The binder covers a mostly helical face of a plasmid stabilization protein from Verrucomicrobiae, along with an early strand and the tip of the C-terminal tail. This surface mixes hydrophobic side chains with charged ones, many of them acidic.

Target sequence: MLDFQFHPEADREADHEFDYLRIHGGDIVASRFLDALEHAIHSCRSHPLLYRMFDKNIRRVILHKPFGEYYLPFVVLDKTIYILAVAHAKRKPFYWRDRLGDTKSL

Starting antibody Fv: VH: QVQLVQSGAEMKKPGSSVKVSCKASGGTLISQEFDWVRQAPGQGLEWMGGILPLLREAKYAEKFQGRLTITADRATNTAYMELSSLRFEDTAIYYCARDGKYDFPSPYFDYWGQGTLVTVSS VL: DIVMTQSPLSLPVTPGEPASISCRSNQSLVRNNGKTYLNWYLQRPGQSPQVLIYFASNRYPGVPDRFSGSGSGTDFTLKISRVEAEDVGVYYCMQSLQAPYTFGPGTKVDIK

Computed backbone of the complex, before any changes:
Amino acid sequence: MLDFQFHPEADREADHEFDYLRIHGGDIVASRFLDALEHAIHSCRSHPLLYRMFDKNIRRVILHKPFGEYYLPFVVLDKTIYILAVAHAKRKPFYWRDRLGDTKSL
Amino acid sequence: QVQLVQSGAEMKKPGSSVKVSCKASGGTLISQEFDWVRQAPGQGLEWMGGILPLLREAKYAEKFQGRLTITADRATNTAYMELSSLRFEDTAIYYCARDGKYDFPSPYFDYWGQGTLVTVSS
Amino acid sequence: DIVMTQSPLSLPVTPGEPASISCRSNQSLVRNNGKTYLNWYLQRPGQSPQVLIYFASNRYPGVPDRFSGSGSGTDFTLKISRVEAEDVGVYYCMQSLQAPYTFGPGTKVDIK
């Protein structure tokens, strides 16, 4: 299984979405979001090539229901999964693309 | 401001176990590791292991495998270590620390708990 | 395991004087990304450790600019341009390239 890292802004997005869901949907919904996030990350680490490139070298995984409006754009560099965002599908497409430049400083 | 608050000092006998807690507040970076570092009296720092609570994945220094267990509660942002089969040489201050990913990616410890003195004596 | 050594182990200083601490690893701490996985900590008497330097040369936010780190590969230096009374304590280098993460033995900086 590959190693894993969040981009700092993806880390902040994960925290913000967790807090939002806890406040507005309760502890059970927030806990299920963490489970969906955990599952998506493990899937990318185990089978990264299952996720076809959709923007240059960037791949994506969609969280399982009921969190299917969330996706994780990621790249594979040096046996590590770098997650660029915890993105909601209603946000501007590719708003996280500039974060790819930050991975070259890894 | 992230703060790490540890449970209080423990007096233990050889062969027993100790469980130390570390609660993070002032920041909820769910993807950040909790690491455990100990310091015997008059000695240097020794990394013991860590946990990534989001993935429930713990890692251990080989020296401690078999008697160290690291766990976490994602809901309360709290990590735990439990060291079993205590010996006199396990007398130390046990620190929790956060793996700093602030300057992505960098496994360095930018926040430290206050330390928990564990004394093993007959 | 990566072995870290430090020199000197004890460093008596006069306030206002410079100080220099060496750290050495038994293998390169540089990863393919060009970064060097070496950190410096200060532990003041009775306190928890605090980070000073990460990636060999980057000062952590809030650390005074009298602290500087340098080096690459296996040889590293922490310098204090003008030692102040609050700089008394034990300085540790640490490699974060691979687990188990390992510390040097420490350098005790103390007032003469």

Every structure and outcome here is computed, and none is measured. Numbering runs sequentially along each chain. Binder residues are marked VH or VL, and unmarked residues belong to the target. Each mutant is compared with the template, the best design so far.

## VH 54 and 102

VH Leu54, in CDR-H2, packs against Phe6 and Leu37, while VH Tyr102, in CDR-H3, grazes Pro8. Is mutating VH leucine 54 to isoleucine and VH tyrosine 102 to glycine harmful or helpful?

Harmful, the prediction says. The isoleucine keeps Leu37 but loses Phe6, and the glycine makes no steady contact. Poorer packing or a looser loop could be responsible.

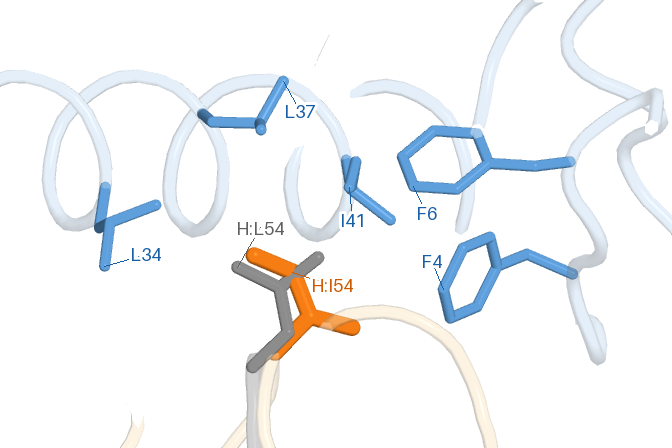
VH leucine 54 to isoleucine near Phe6 and Leu37, with the old side chain gray, the new one orange and target residues blue. Only one of the repeated predictions is pictured each time, with dashes for its possible hydrogen bonds; a bond that most other predictions lack is treated as absent in the text.

## Glutamine at VH 55

VH Leu55, in CDR-H2, lies against Phe4, Glu38, Ile41, His42 and Arg45. Will VH leucine 55 to glutamine let the binder engage more strongly?

No, far less strongly in the prediction. The mutant cannot be placed with confidence. A polar amide probably suits the hydrophobic surface of Phe4 and Ile41 poorly.

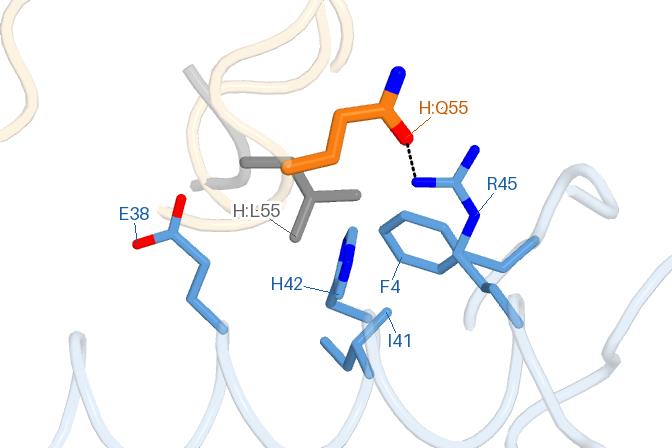
VH leucine 55 to glutamine, with Phe4, Glu38, Ile41, His42 and Arg45.

## Glycine at VH 105

VH Pro105, in CDR-H3, only brushes Gln5. Should VH proline 105 to glycine be considered a downgrade?

No, it is predicted to be a lateral move, and the template stays. The glycine backbone forms a hydrogen bond to Gln5, a gain perhaps offset by added flexibility.

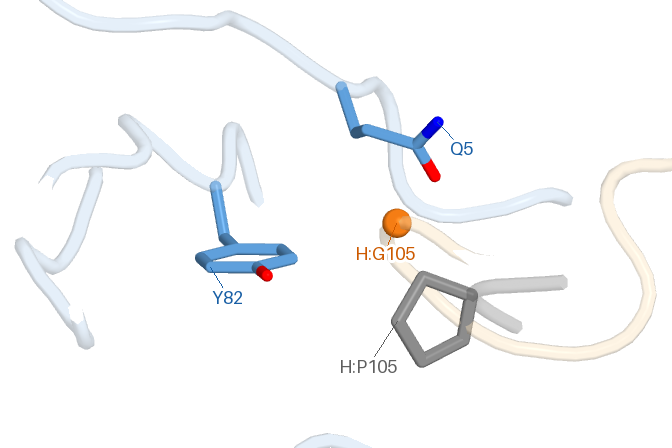
VH proline 105 to glycine near Gln5 and Tyr82, with the old binder laid onto the new pose.

## Isoleucine at VH 105

The same proline still sits lightly on Gln5. If the template acquires VH proline 105 to isoleucine, which way does binding move?

Predicted binding stays about flat, so the proline remains. Isoleucine also just skims Gln5, and its bulk seems to find little to pack against.

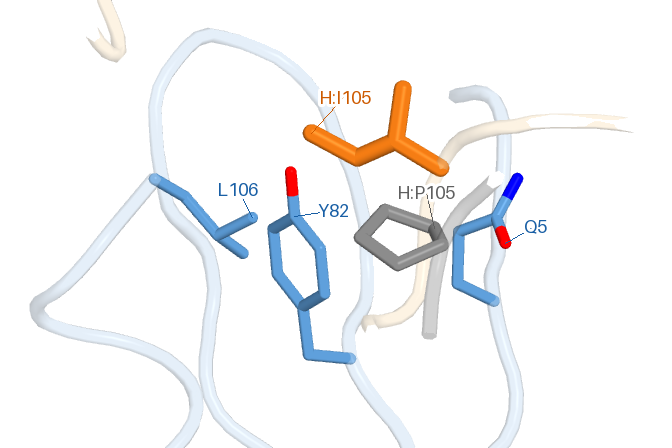
VH proline 105 to isoleucine, with Gln5, Tyr82 and Leu106.

## Phenylalanine at VH 52

VH Leu52, in CDR-H2, rests on Phe4. Does VH leucine 52 to phenylalanine impair binding?

No, predicted binding is left intact, though the template is not replaced. The ring packs on Phe4 too, suggesting that either hydrophobic side chain serves.

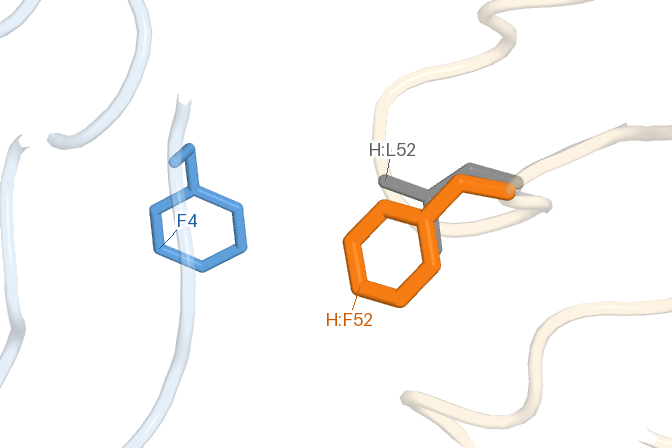
VH leucine 52 to phenylalanine, beside Phe4.

## Aspartate at VH 52

Phe4 is this leucine's only partner. Is VH leucine 52 to aspartate harmful or helpful?

It is predicted to be very harmful, and no reliable pose emerges. Burying a carboxylate against Phe4 would cost it its water without supplying a partner charge.

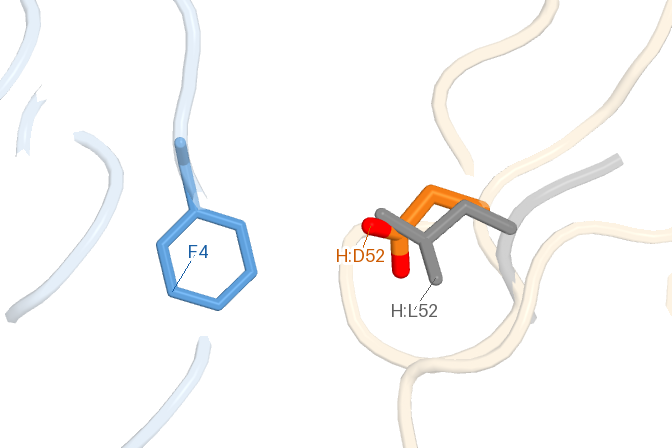
VH leucine 52 to aspartate, beside Phe4.

## VH 31 and VL 35

VH Ser31, in CDR-H1, touches Phe6 and hydrogen-bonds to Asp11. VL Lys35, in CDR-L1, packs on Ser105 and bonds to its backbone. Will VH serine 31 to arginine with VL lysine 35 to serine strengthen binding?

No, predicted binding is weaker. The arginine merely packs on Asp11, and the new serine has no steady contact, though VL Asn33 now touches Ser105. Either lost hydrogen bond could matter.

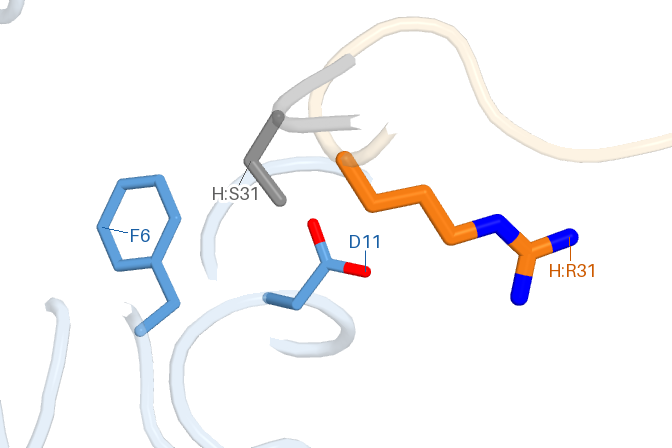
VH serine 31 to arginine, with Phe6 and Asp11.

## Arginine at VH 102

VH Tyr102 makes only glancing contact with Pro8. Is VH tyrosine 102 to arginine a downgrade?

No, it is a predicted upgrade and becomes the template. The arginine holds no steady contact in this model, so contacts do not explain the gain. Attraction to the acidic surface is one possibility.

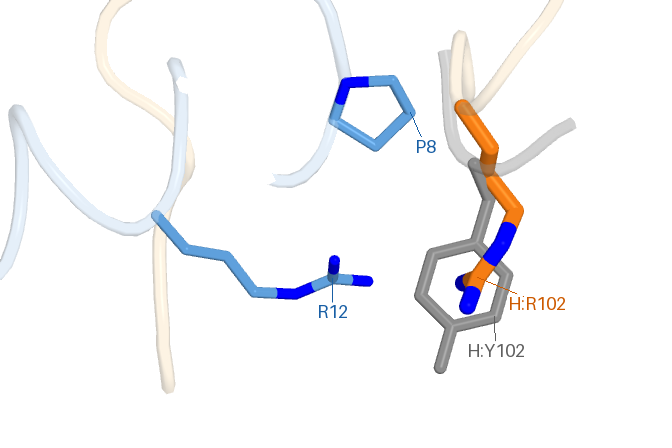
VH tyrosine 102 to arginine, with Pro8 and Arg12.

## Glutamate at VH 56

VH Arg56, in CDR-H2, forms salt bridges with Asp35 and Glu38. Which way does VH arginine 56 to glutamate move binding?

Sharply downward, by prediction. Both bridges vanish, and the two acids probably repel the glutamate. VH Leu55 also loses Arg45 and VL Lys35 its hydrogen bond, while VH Ile30 gains packing on Phe18 and Leu34.

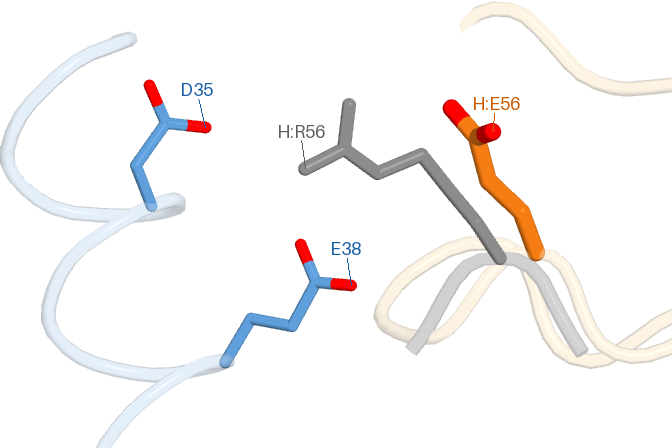
VH arginine 56 to glutamate, with Asp35 and Glu38.

## Tyrosine at VH 29

VH Leu29, in CDR-H1, packs against Asp11. Does VH leucine 29 to tyrosine impair binding?

No, it improves predicted binding and joins the template. The tyrosine only grazes Asp11 and Asp15. VH Ile30 gains packing on Phe18 and Leu34, and VH Arg56 on Glu38, while VH Leu55 loses Arg45. The benefit may be indirect, although the same VH Ile30 contacts did not rescue the previous mutant.

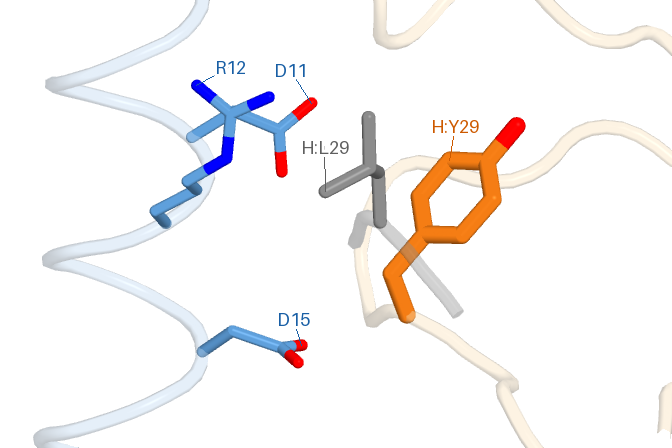
VH leucine 29 to tyrosine, with Asp11, Arg12 and Asp15.

## VH 104 and 105

In this template, VH Phe104 of CDR-H3 packs on Pro8, and VH Pro105 has no steady partner. Is VH phenylalanine 104 to serine with VH proline 105 to threonine harmful or helpful?

Helpful in the prediction, and both mutations are carried forward. The serine makes no lasting contact, but the threonine packs on Gln5 and Leu106. VH Thr28 now meets Asp15 and Phe18 and hydrogen-bonds to Asp19, while VH Arg102 loses packing it had acquired on Arg12. The binder may seat better, but neither mutation can be credited alone.

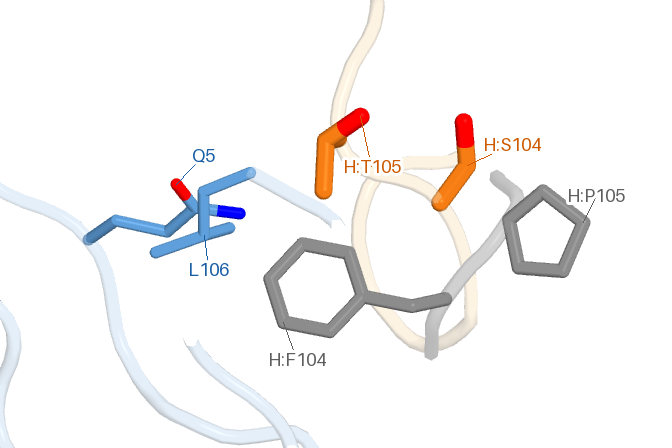
VH phenylalanine 104 to serine and proline 105 to threonine near Gln5 and Leu106, with the old binder laid onto the new pose.

## Threonine at VH 31

VH Ser31 still touches Phe6 and bonds to Asp11. Will VH serine 31 to threonine let the binder engage more strongly?

No, less strongly, as modelled. Threonine keeps both interactions and adds packing on Asp11, but VH Thr105 loses Leu106. The extra methyl may crowd a snug site, though the local contacts show no defect.

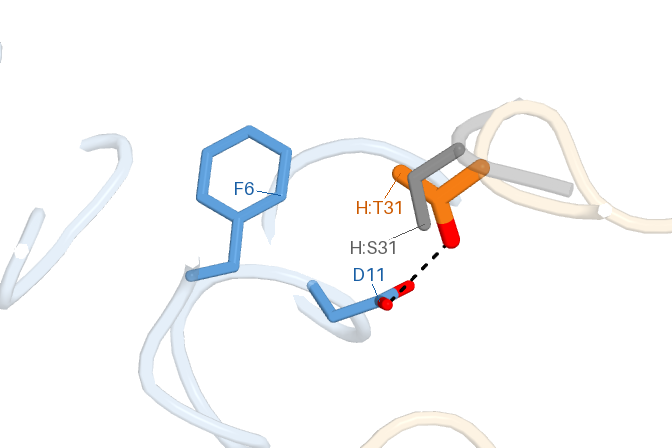
VH serine 31 to threonine, with Phe6 and Asp11.

## VH 31 and VL 31

VH Ser31 has those same partners, while VL Arg31, in CDR-L1, has no steady one. Is VH serine 31 to threonine with VL arginine 31 to aspartate a downgrade?

Yes, a large predicted downgrade. The threonine contacts Phe6 and Asp11 as before, and the aspartate holds nothing. VH Tyr29 gains Asp15, but VH Thr28 loses Asp15, Phe18 and Asp19. Threonine alone costs less, so the charge reversal probably adds harm, perhaps through longer-range electrostatics.

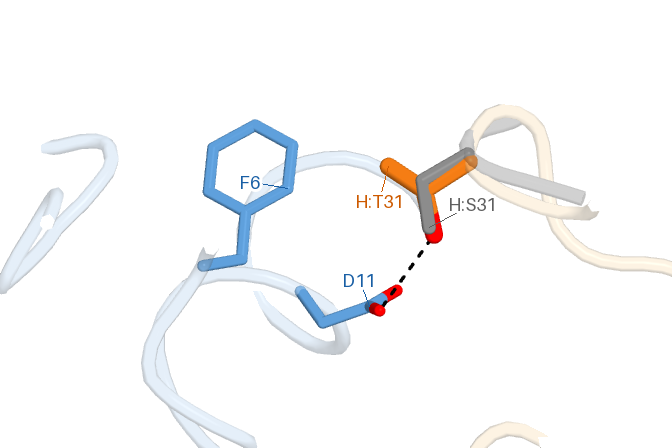
VH serine 31 to threonine in the double mutant, with Phe6 and Asp11.

## VH 28 and 103

VH Thr28, in CDR-H1, packs on Asp15, Phe18 and Asp19 and bonds to the last. VH Asp103, in CDR-H3, forms a salt bridge with Arg12. Where does binding go with VH threonine 28 to glycine and VH aspartate 103 to glycine?

Steeply down, the prediction says. The pose shifts, leaving VH Gly28 brushing Asp15 and VH Gly103 brushing Phe4 and Gln5. New hydrogen bonds reach Phe6 and Asp3, but VH Arg102 loses a salt bridge it has formed with Asp15. Removing two polar anchors probably unseats the loops, with each one's share unknown.

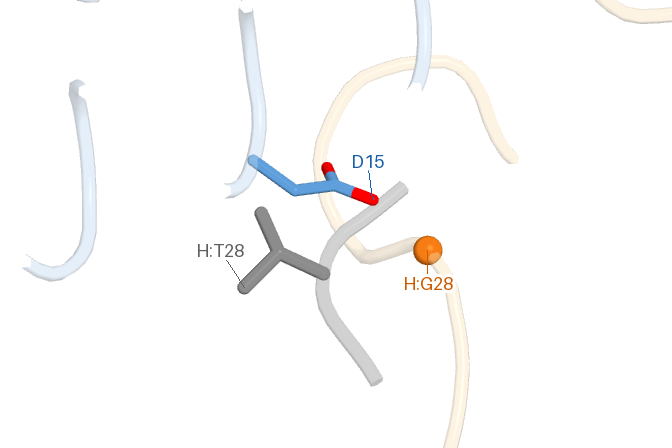
VH threonine 28 to glycine near Asp15, with the old binder laid onto the new pose.

## Proline at VH 56

VH Arg56 bridges Asp35 and Glu38 and also packs on the latter. Does VH arginine 56 to proline impair binding?

Yes, predicted binding is badly impaired. Proline scarcely reaches Glu38, and packing by VH Thr28, VH Leu55 and VH Thr105 thins. As with glutamate, losing the positive charge is a likely cause, and proline may also distort the loop.

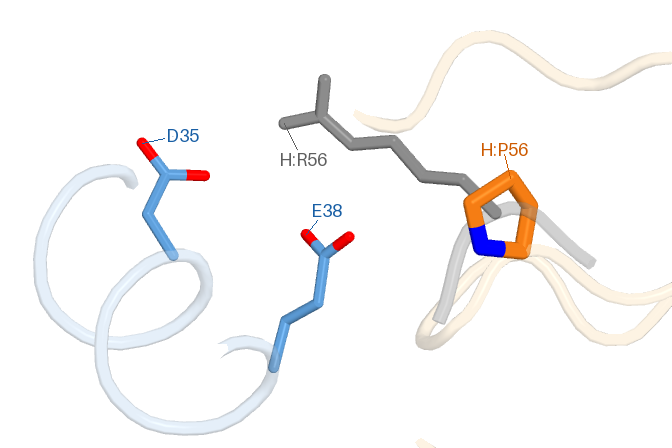
VH arginine 56 to proline, with Asp35 and Glu38.

## Tyrosine at VH 102

VH Arg102 now pairs with Asp15, despite lying near the like-charged Arg12. Is VH arginine 102 to tyrosine harmful or helpful?

Very harmful, by prediction. Tyrosine packs on Pro8 but cannot form the salt bridge. VH Thr28 loses Phe18 and Asp19, although VH Tyr29 and VH Ile30 gain some packing. The charge seems to help hold the binder against this helix.

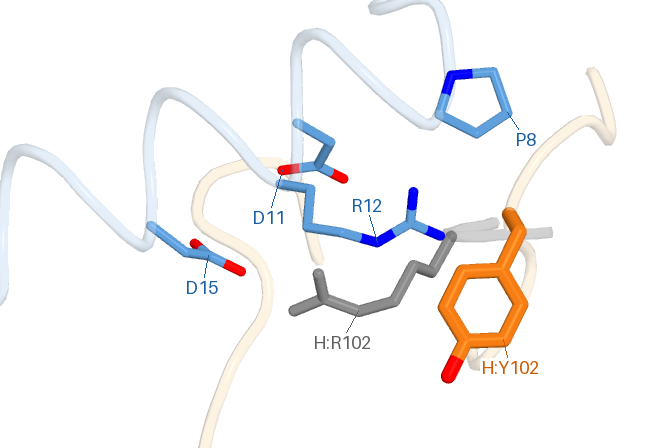
VH arginine 102 to tyrosine, with Pro8, Asp11, Arg12 and Asp15.

## Tyrosine at VH 55

VH Leu55 nestles among Phe4, Glu38, Ile41 and His42. Will VH leucine 55 to tyrosine let the binder engage more strongly?

No, predicted binding is far weaker, and the model finds no trustworthy placement. Taken with the glutamine mutant, this suggests a pocket that accepts neither polarity nor extra bulk.

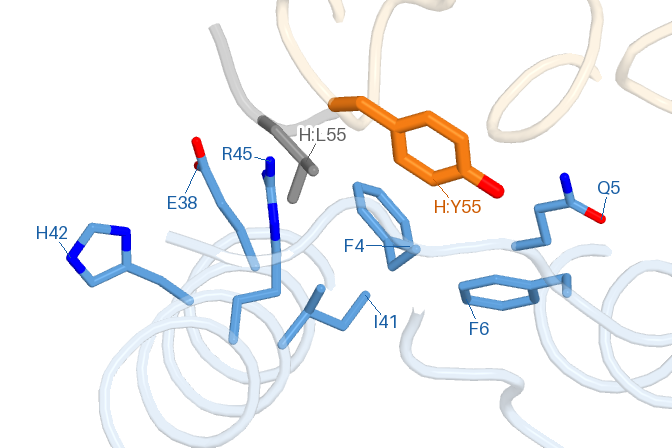
VH leucine 55 to tyrosine, with Phe4, Phe6, Glu38, Ile41, His42 and Arg45.

## What the predictions favor

The best design carries four VH mutations: leucine 29 to tyrosine, tyrosine 102 to arginine, phenylalanine 104 to serine and proline 105 to threonine. Its interface is confidently modelled, and its predicted binding is far better than the starting design's.

Final sequence: VH: QVQLVQSGAEMKKPGSSVKVSCKASGGTYISQEFDWVRQAPGQGLEWMGGILPLLREAKYAEKFQGRLTITADRATNTAYMELSSLRFEDTAIYYCARDGKRDSTSPYFDYWGQGTLVTVSS VL: DIVMTQSPLSLPVTPGEPASISCRSNQSLVRNNGKTYLNWYLQRPGQSPQVLIYFASNRYPGVPDRFSGSGSGTDFTLKISRVEAEDVGVYYCMQSLQAPYTFGPGTKVDIK

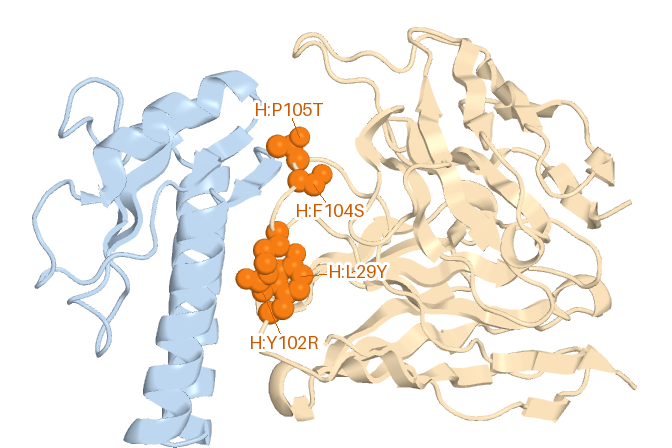
The final complex, with the target pale blue, the binder pale orange and side chains that differ from the start as orange spheres.

The predictions favor a hydrophobic CDR-H2 over Phe4, Phe6, Leu37 and Ile41, with leucine at VH 55, leucine or phenylalanine at VH 52 and, less certainly, leucine at VH 54. Around it they favor matched charges: VH Arg56 facing Asp35 and Glu38, and VH Arg102 facing Asp15. The model also pairs VH Arg74 with Asp35 and Glu38, VH Glu57 with Arg45 and VH Asp103 with Arg12, though none is tested alone.

In CDR-H1, the favored arrangement has a small serine at VH 31 bonding to Asp11, tyrosine at VH 29, VH Ile30 on Phe18 and Leu34, and VH Thr28 bonding to Asp19. VH 105 tolerates varied side chains, and VH 104 need not be aromatic when threonine follows it.

The predictions argue against polar or oversized residues at VH 55, an acid at VH 52, more bulk at VH 31, and removing the positive charge at VH 56 or VH 102.